# Minibinder design review: a Flavobacterium heptosyltransferase

The target was a glycosyltransferase family 9 protein (heptosyltransferase) from Flavobacterium.

Target sequence: MLSIIGSSLDKTYPLDYMSKLIDFIAAKGDVNLLFNYMPQQNEAAKIIYDGCTEATKSKIYPTALGKNIREFIAIMDSCYLIIGNDGGAINMAKALEKPSFIVFSPWIDKKGWATFEDGINHISLHLQEFKPNLFRGKSAKIIKKETAEFYREFTPELIYPKLSTFLKTHLK

Starting binder sequence: SRLQRILNNHYPQMKELMEEFTEAFDNGNAEKVDEVMGKLFKILDKVKEEAPGIEDLEIEAGFFKKMADILFEVLPEQDQ

Folding the sequences together gives this model.
């Protein structure tokens, strides 16, 4: 399951970068890719889909939406893992013992939201872990205003190494 | 256990929040879903304060297990 769009723009990994992560995931094996997003987010979901390679698109199931909490649980139970933006839904998947890989927004304090992260089954990444100098002397309020610029620095290449290990551990 | 007793003391608040979570989820309100999870994590902070000497990862595991148990208690309509 892929949590491709956050609750707001400043909690959403850039759509073009998300397409690259999805292509990376699709290349790791014979997998089915289930997009999880709210119906109101359909335009952004289409942008991500259209940004993927044709090989990746053949593995995407964009109509497999959980319309309610019961369907979300049922769909997630059929998945090996969940990867995506930080939010309430992906943390609920964590509570249901589904392996999780979370990409944090730059303005969110990871300490308050990175709970139950054992480094194997539940992992998260934050830009500050890779480029701490960008955050020096800046308040959370300023970082939130400049979220788009910070997200541009959070390139897929920074994510690939830990994502690769996570996929090798939990896909099969 | 001491941790389970502490968690059970917070059960009424956690249950109310889990009911709000399911309602917000079913209404497609992603911002409210995030807000309710944030409130649950504030309860987790209180549990950590009440459980000195227990490791954070153990407290967090117990908290998430309790949250899952409550979720299945409050699921809408297919429980009947």

Every structure and every effect on binding described here was computed, not measured.

## Binder helix 3 along target Phe116 and Ile73

The first design, Gly38→Leu/Glu60→Leu, was predicted to weaken binding relative to the starting binder. Leu38, on binder helix 2, rested against target Trp113, which glycine had only grazed. On helix 3, Leu60 kept the glutamate's contact with target Phe116 but lost its hydrogen bond to that residue's backbone and its packing against Thr115. Those losses may have outweighed the added nonpolar contact, although neither mutation was tested alone. The starting binder remained the parent sequence, the best so far and the basis for the next design.

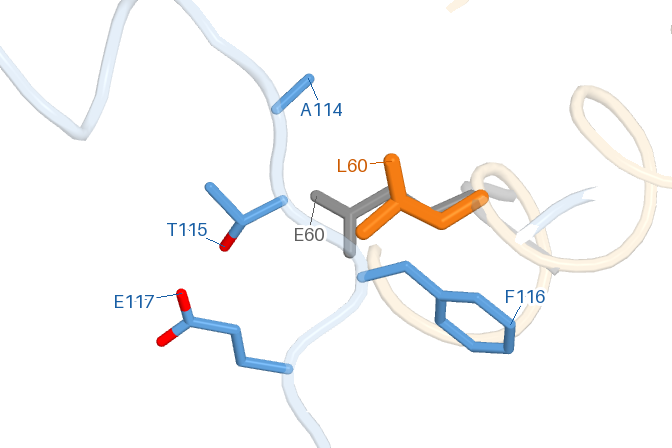
Binder Glu60→Leu, with the old side chain in gray, the new one in orange, and target Ala114, Thr115, Phe116 and Glu117 in blue. In every panel, a dashed line is a polar contact in that particular model; only those that persist from model to model count as bonds in the text.

Met18→Glu/Phe72→Met left computed binding about the same and was not kept. On binder helix 1, Met18 had leaned on target Met92, which the glutamate scarcely reached. Binder Met72 still met target Ile73 but gave up the ring's contact with Leu96. Neither contact appeared essential.

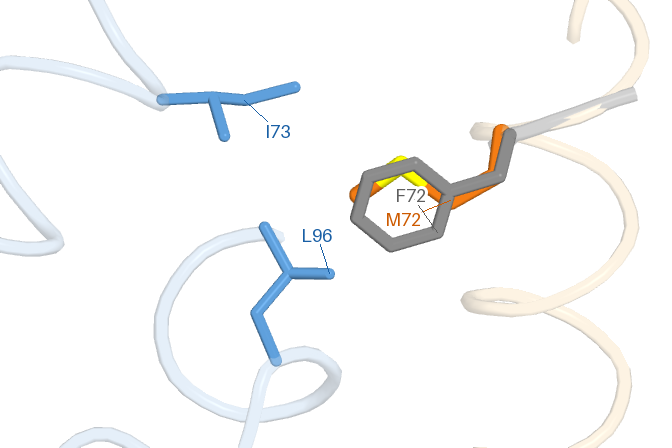
Binder Phe72→Met beside target Ile73 and Leu96.

With Phe64→Leu, predicted binding was essentially unchanged, so the parent sequence stood. The binder's leucine preserved packing against target Lys94, Ala95 and Phe116 and let go of Thr115, which binder Phe41 picked up. A smaller nonpolar side chain apparently served as well as the plain aromatic ring.

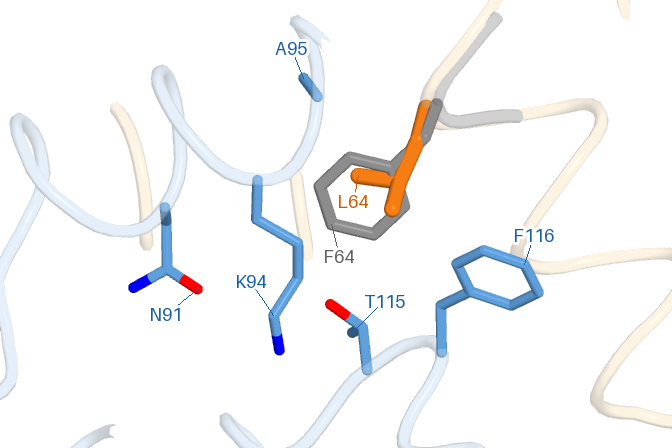
Binder Phe64→Leu among target Asn91, Lys94, Ala95, Thr115 and Phe116.

Phe72→Met by itself also made no appreciable difference to computed binding and was set aside. Again the binder residue held target Ile73 and lost Leu96, while binder Leu71 gained contact with target Ile69. This supported the view that reaching Leu96 was optional.

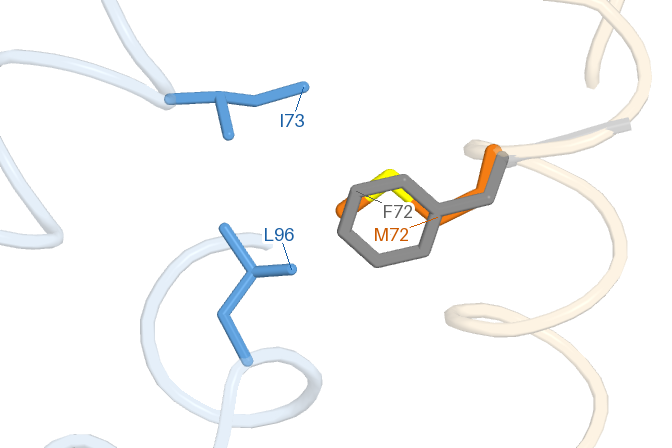
The single binder mutation Phe72→Met, with target Ile73 and Leu96.

## The target's Ile73–Met92 patch and surrounding loops

Computed binding went down with Leu44→Arg/Leu71→Glu, and the pair was dropped. Binder Arg44 kept the leucine's packing against target Thr115 and added hydrogen bonds to it and to the Gly112 backbone. Binder Leu71, however, had lain against target Ile73 and Met92, which Glu71 only skimmed, and binder Leu75 and Pro76 both lost target Ile69. Putting a charge on this greasy patch plausibly cost more than the hydrogen bonds returned.

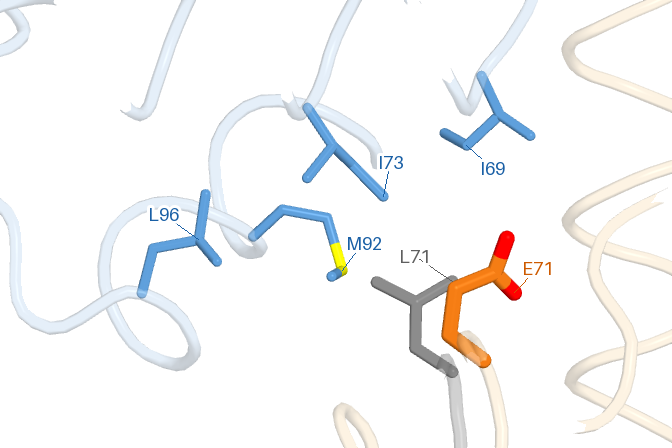
Binder Leu71→Glu facing target Ile69, Ile73, Met92 and Leu96.

Glu31→Tyr was neither a better nor a poorer predicted binder and was not adopted. The glutamate on binder helix 2 had touched Ser7 in a target loop, whereas tyrosine made only glancing contact, suggesting that little depended on this interaction.

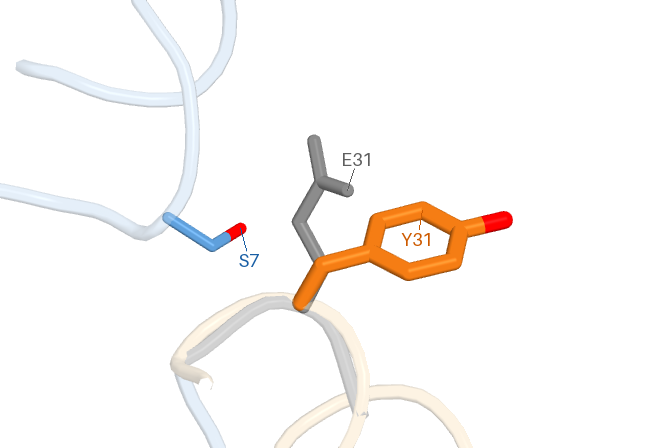
Binder Glu31→Tyr next to target Ser7.

Leu71→Arg/Gln78→Ser was predicted to impair binding severely and was rejected. In the parent sequence, Leu71 had covered target Ile73 and Met92, and Gln78 had touched target Arg70. The mutant could not be placed reliably on the target, so its contacts were unknown. A long, charged arginine would be expected to suit the nonpolar patch poorly, but a contribution from Ser78 could not be excluded.

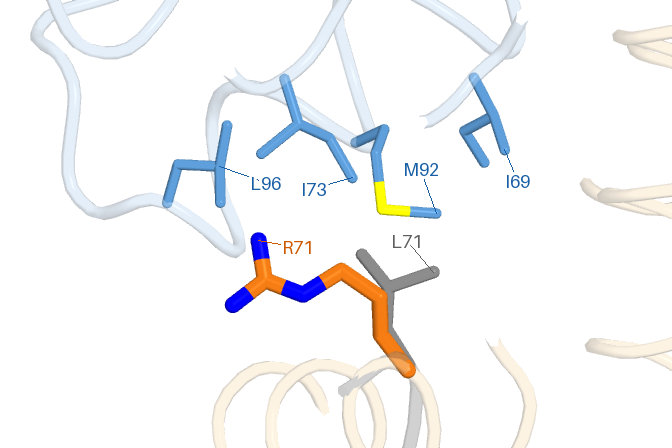
Binder Leu71→Arg with target Ile69, Ile73, Met92 and Leu96.

Leu71→Gly gave a poorer predicted binder, and leucine stayed. Glycine made no lasting contact with the target. As in the Glu71 design, binder Met18 lost target Met92, and binder Leu75 and Pro76 lost target Ile69. This mutation isolated position 71 and showed that removing the side chain was costly even without adding charge, probably through lost hydrophobic packing and perhaps a less stable helix.

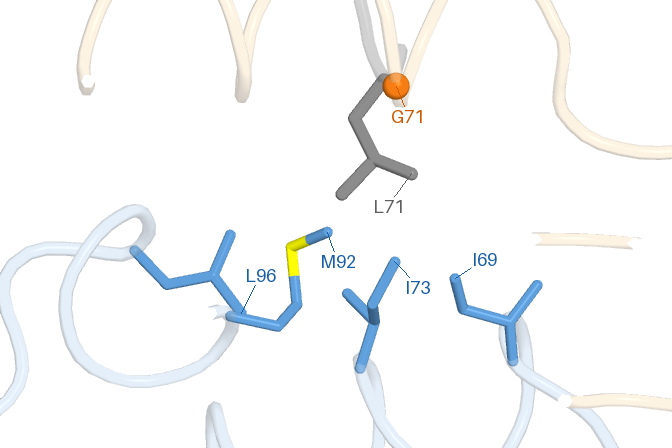
Binder Leu71→Gly opposite target Ile69, Ile73, Met92 and Leu96.

Predicted binding held steady with Leu57→Ile, leaving the parent sequence unaltered. Both isomers packed from binder helix 3 against target Phe116, so the position of the branch seemed unimportant.

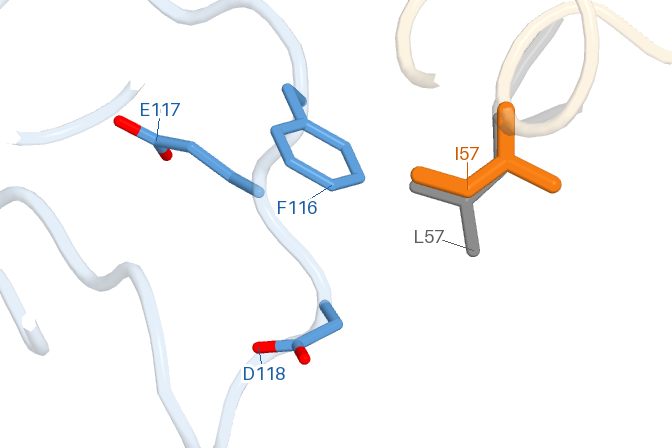
Binder Leu57→Ile near target Phe116, Glu117 and Asp118.

## Around target Gly88, Asn91 and Thr115

Val33→Met/Phe64→Tyr was predicted to strengthen binding and became the parent sequence. On binder helix 2, Val33 had touched only target Gly88, while the longer methionine also reached Met38 and Ala89. Binder Tyr64 retained the phenylalanine's packing and added hydrogen bonds to target Asn91 and Thr115, polar partners well suited to its hydroxyl. Nearby contacts shifted, with binder Phe25 replacing Ala30 against target Met38. Fuller packing and the new hydrogen bonds could both have helped, but neither mutation was isolated.

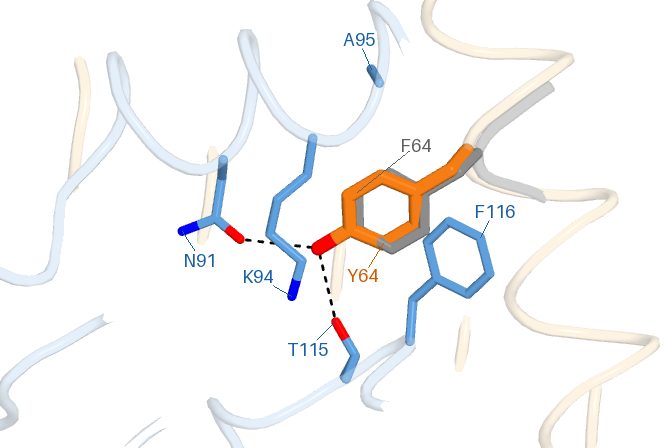
Binder Phe64→Tyr among target Asn91, Lys94, Ala95, Thr115 and Phe116.

On that background, Phe21→Leu/Met37→Glu was predicted to diminish binding and was discarded. Binder Leu21 kept target Met92 but lost the ring's contact with Gly88. Binder Glu37 packed against target Asn91, as methionine had, and formed hydrogen bonds to it and to the Gly88 backbone. Meanwhile, binder Phe25 and Met33 both lost target Met38. Thinner packing, or the cost of stripping water from a carboxylate, may have outweighed the new bonds.

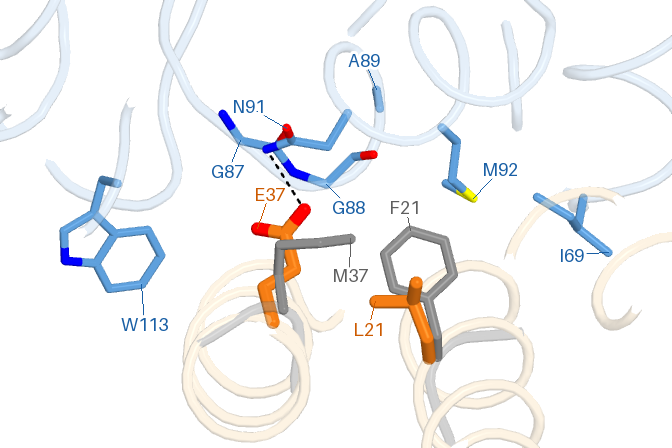
Binder Phe21→Leu/Met37→Glu with target residues including Gly88, Asn91, Met92 and Trp113.

Phe25→Met/Tyr64→Asp was a poorer predicted binder than the parent sequence and did not replace it. Binder Met25 still met target Asn68, Ile69 and Phe72, losing only Met38. The short binder Asp64 touched just target Ala95, giving up the tyrosine's hydrogen bonds and its packing against Lys94, Thr115 and Phe116. Position 64 therefore looked the likelier cause, though the effects were not separated.

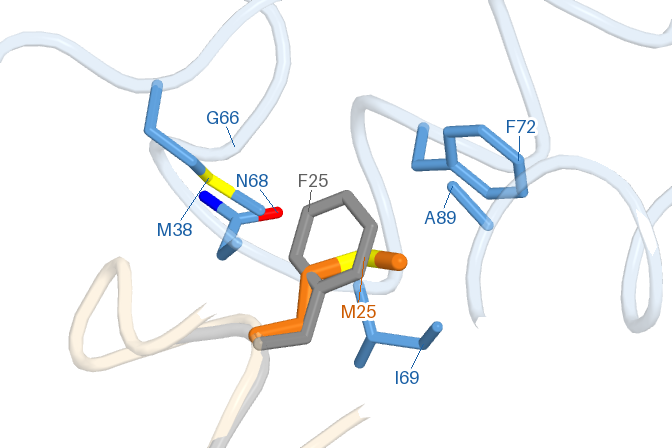
Binder Phe25→Met with target residues including Met38, Asn68, Ile69 and Phe72.

Ile43→Val had little effect on computed binding and was not retained. Neither side chain at this position on binder helix 2 engaged the target consistently, which fitted the neutral result.

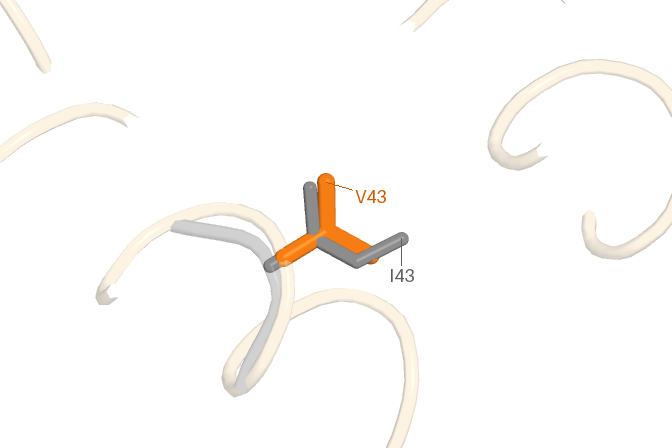
Binder Ile43→Val, with no target residue near enough to be drawn.

## Binder helix 3 from target Phe116 to Arg70

For Glu60→Val/Glu77→Leu, computed binding went down, and neither mutation was kept. Binder Val60 preserved packing against target Thr115 and Phe116 but lost the hydrogen bond to the Phe116 backbone. Binder Glu77 had merely brushed target Arg70, and Leu77 made no stable contact. Both designs that replaced Glu60 thus lost the same bond, suggesting that it mattered, although each carried another mutation.

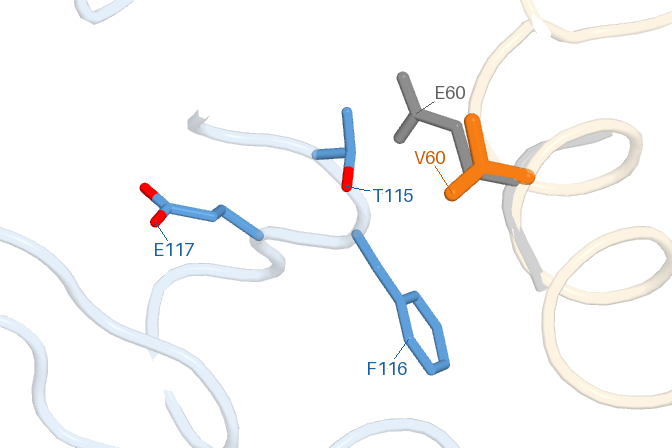
Binder Glu60→Val beside target Thr115, Phe116 and Glu117.

Met18→Asp/Ala68→Phe was predicted to weaken binding sharply, leaving the parent sequence in place. Binder Met18 had contacted target Met92, and binder Ala68 had sat against target Ala95, but the mutant yielded no dependable model of the complex. Because glutamate had been tolerated at position 18 earlier, crowding by the bulky Phe68 was a reasonable but unproven explanation.

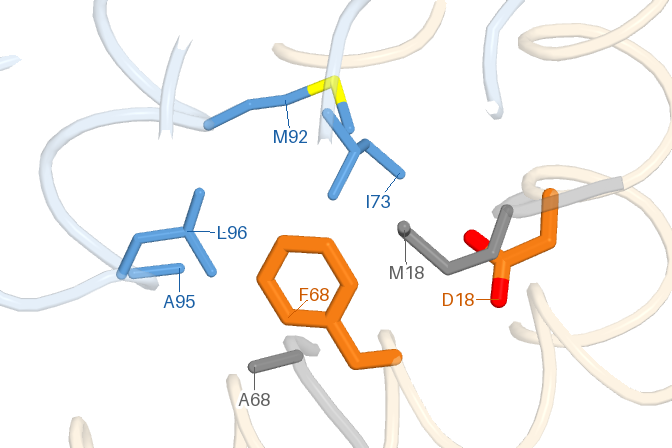
Binder Met18→Asp/Ala68→Phe with target Ile73, Met92, Ala95 and Leu96.

Pro76→Ala was predicted to improve binding and was carried forward. Near the end of binder helix 3, the proline had packed against target Ile69 and made a backbone hydrogen bond to Arg70. Alanine hardly touched Arg70. Instead, binder Leu75 formed a backbone hydrogen bond to that arginine, while losing target Ile69 and Ile73. These contacts did not explain the gain, though removing proline may have let the helix end settle more favorably.

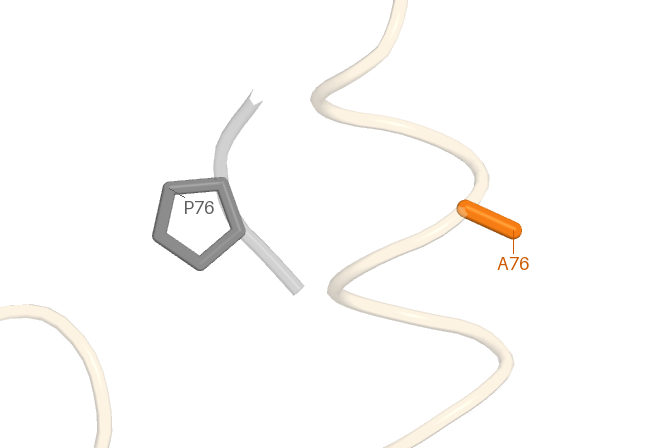
Binder Pro76→Ala, with the old binder overlaid on the new pose and no target residue close enough to be drawn.

## The whole interface

The best design overall carried Val33→Met/Phe64→Tyr/Pro76→Ala. It was a far better predicted binder than the starting sequence, and its interface was modelled with confidence.

Final binder sequence: SRLQRILNNHYPQMKELMEEFTEAFDNGNAEKMDEVMGKLFKILDKVKEEAPGIEDLEIEAGFYKKMADILFEVLAEQDQ

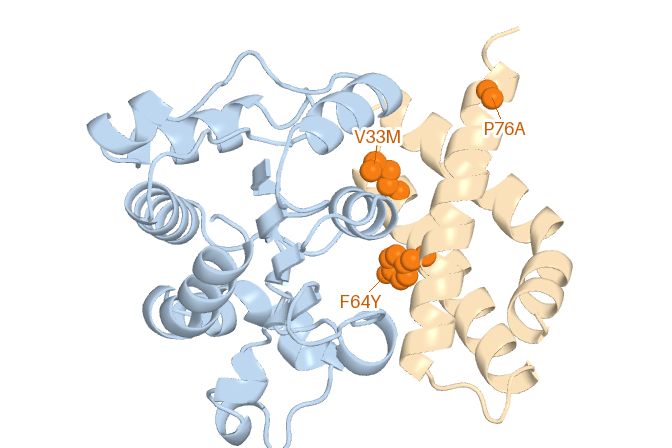
The whole final complex, with the target in pale blue, the binder in pale orange and the side chains changed by Val33→Met/Phe64→Tyr/Pro76→Ala as orange spheres.

The predictions favored nonpolar coverage of target Ile69, Ile73 and Met92. Binder Leu71 was the clearest requirement, with Phe21 and Phe25 packing nearby and a small Ala68 facing target Ala95. They also favored Met33 together with Tyr64, pairing a long nonpolar side chain with a ring able to hydrogen-bond, and alanine over proline at position 76. Binder Glu60 appeared worth keeping for its bond to the target backbone. Binder Asp26, bonded to the target Ile69 backbone, and binder Asp34, salt-bridged to target Lys11, were never varied.

Binder positions 31, 43, 57 and 72 tolerated the substitutions tried, without predicted gain. The predictions argued against glycine or charge at 71 and, less certainly because the mutations came in pairs, against nonpolar residues at 60, acidic residues at 37 or 64, and bulk at 68. Added hydrogen bonds accompanied better predicted binding only where the main hydrophobic packing was preserved.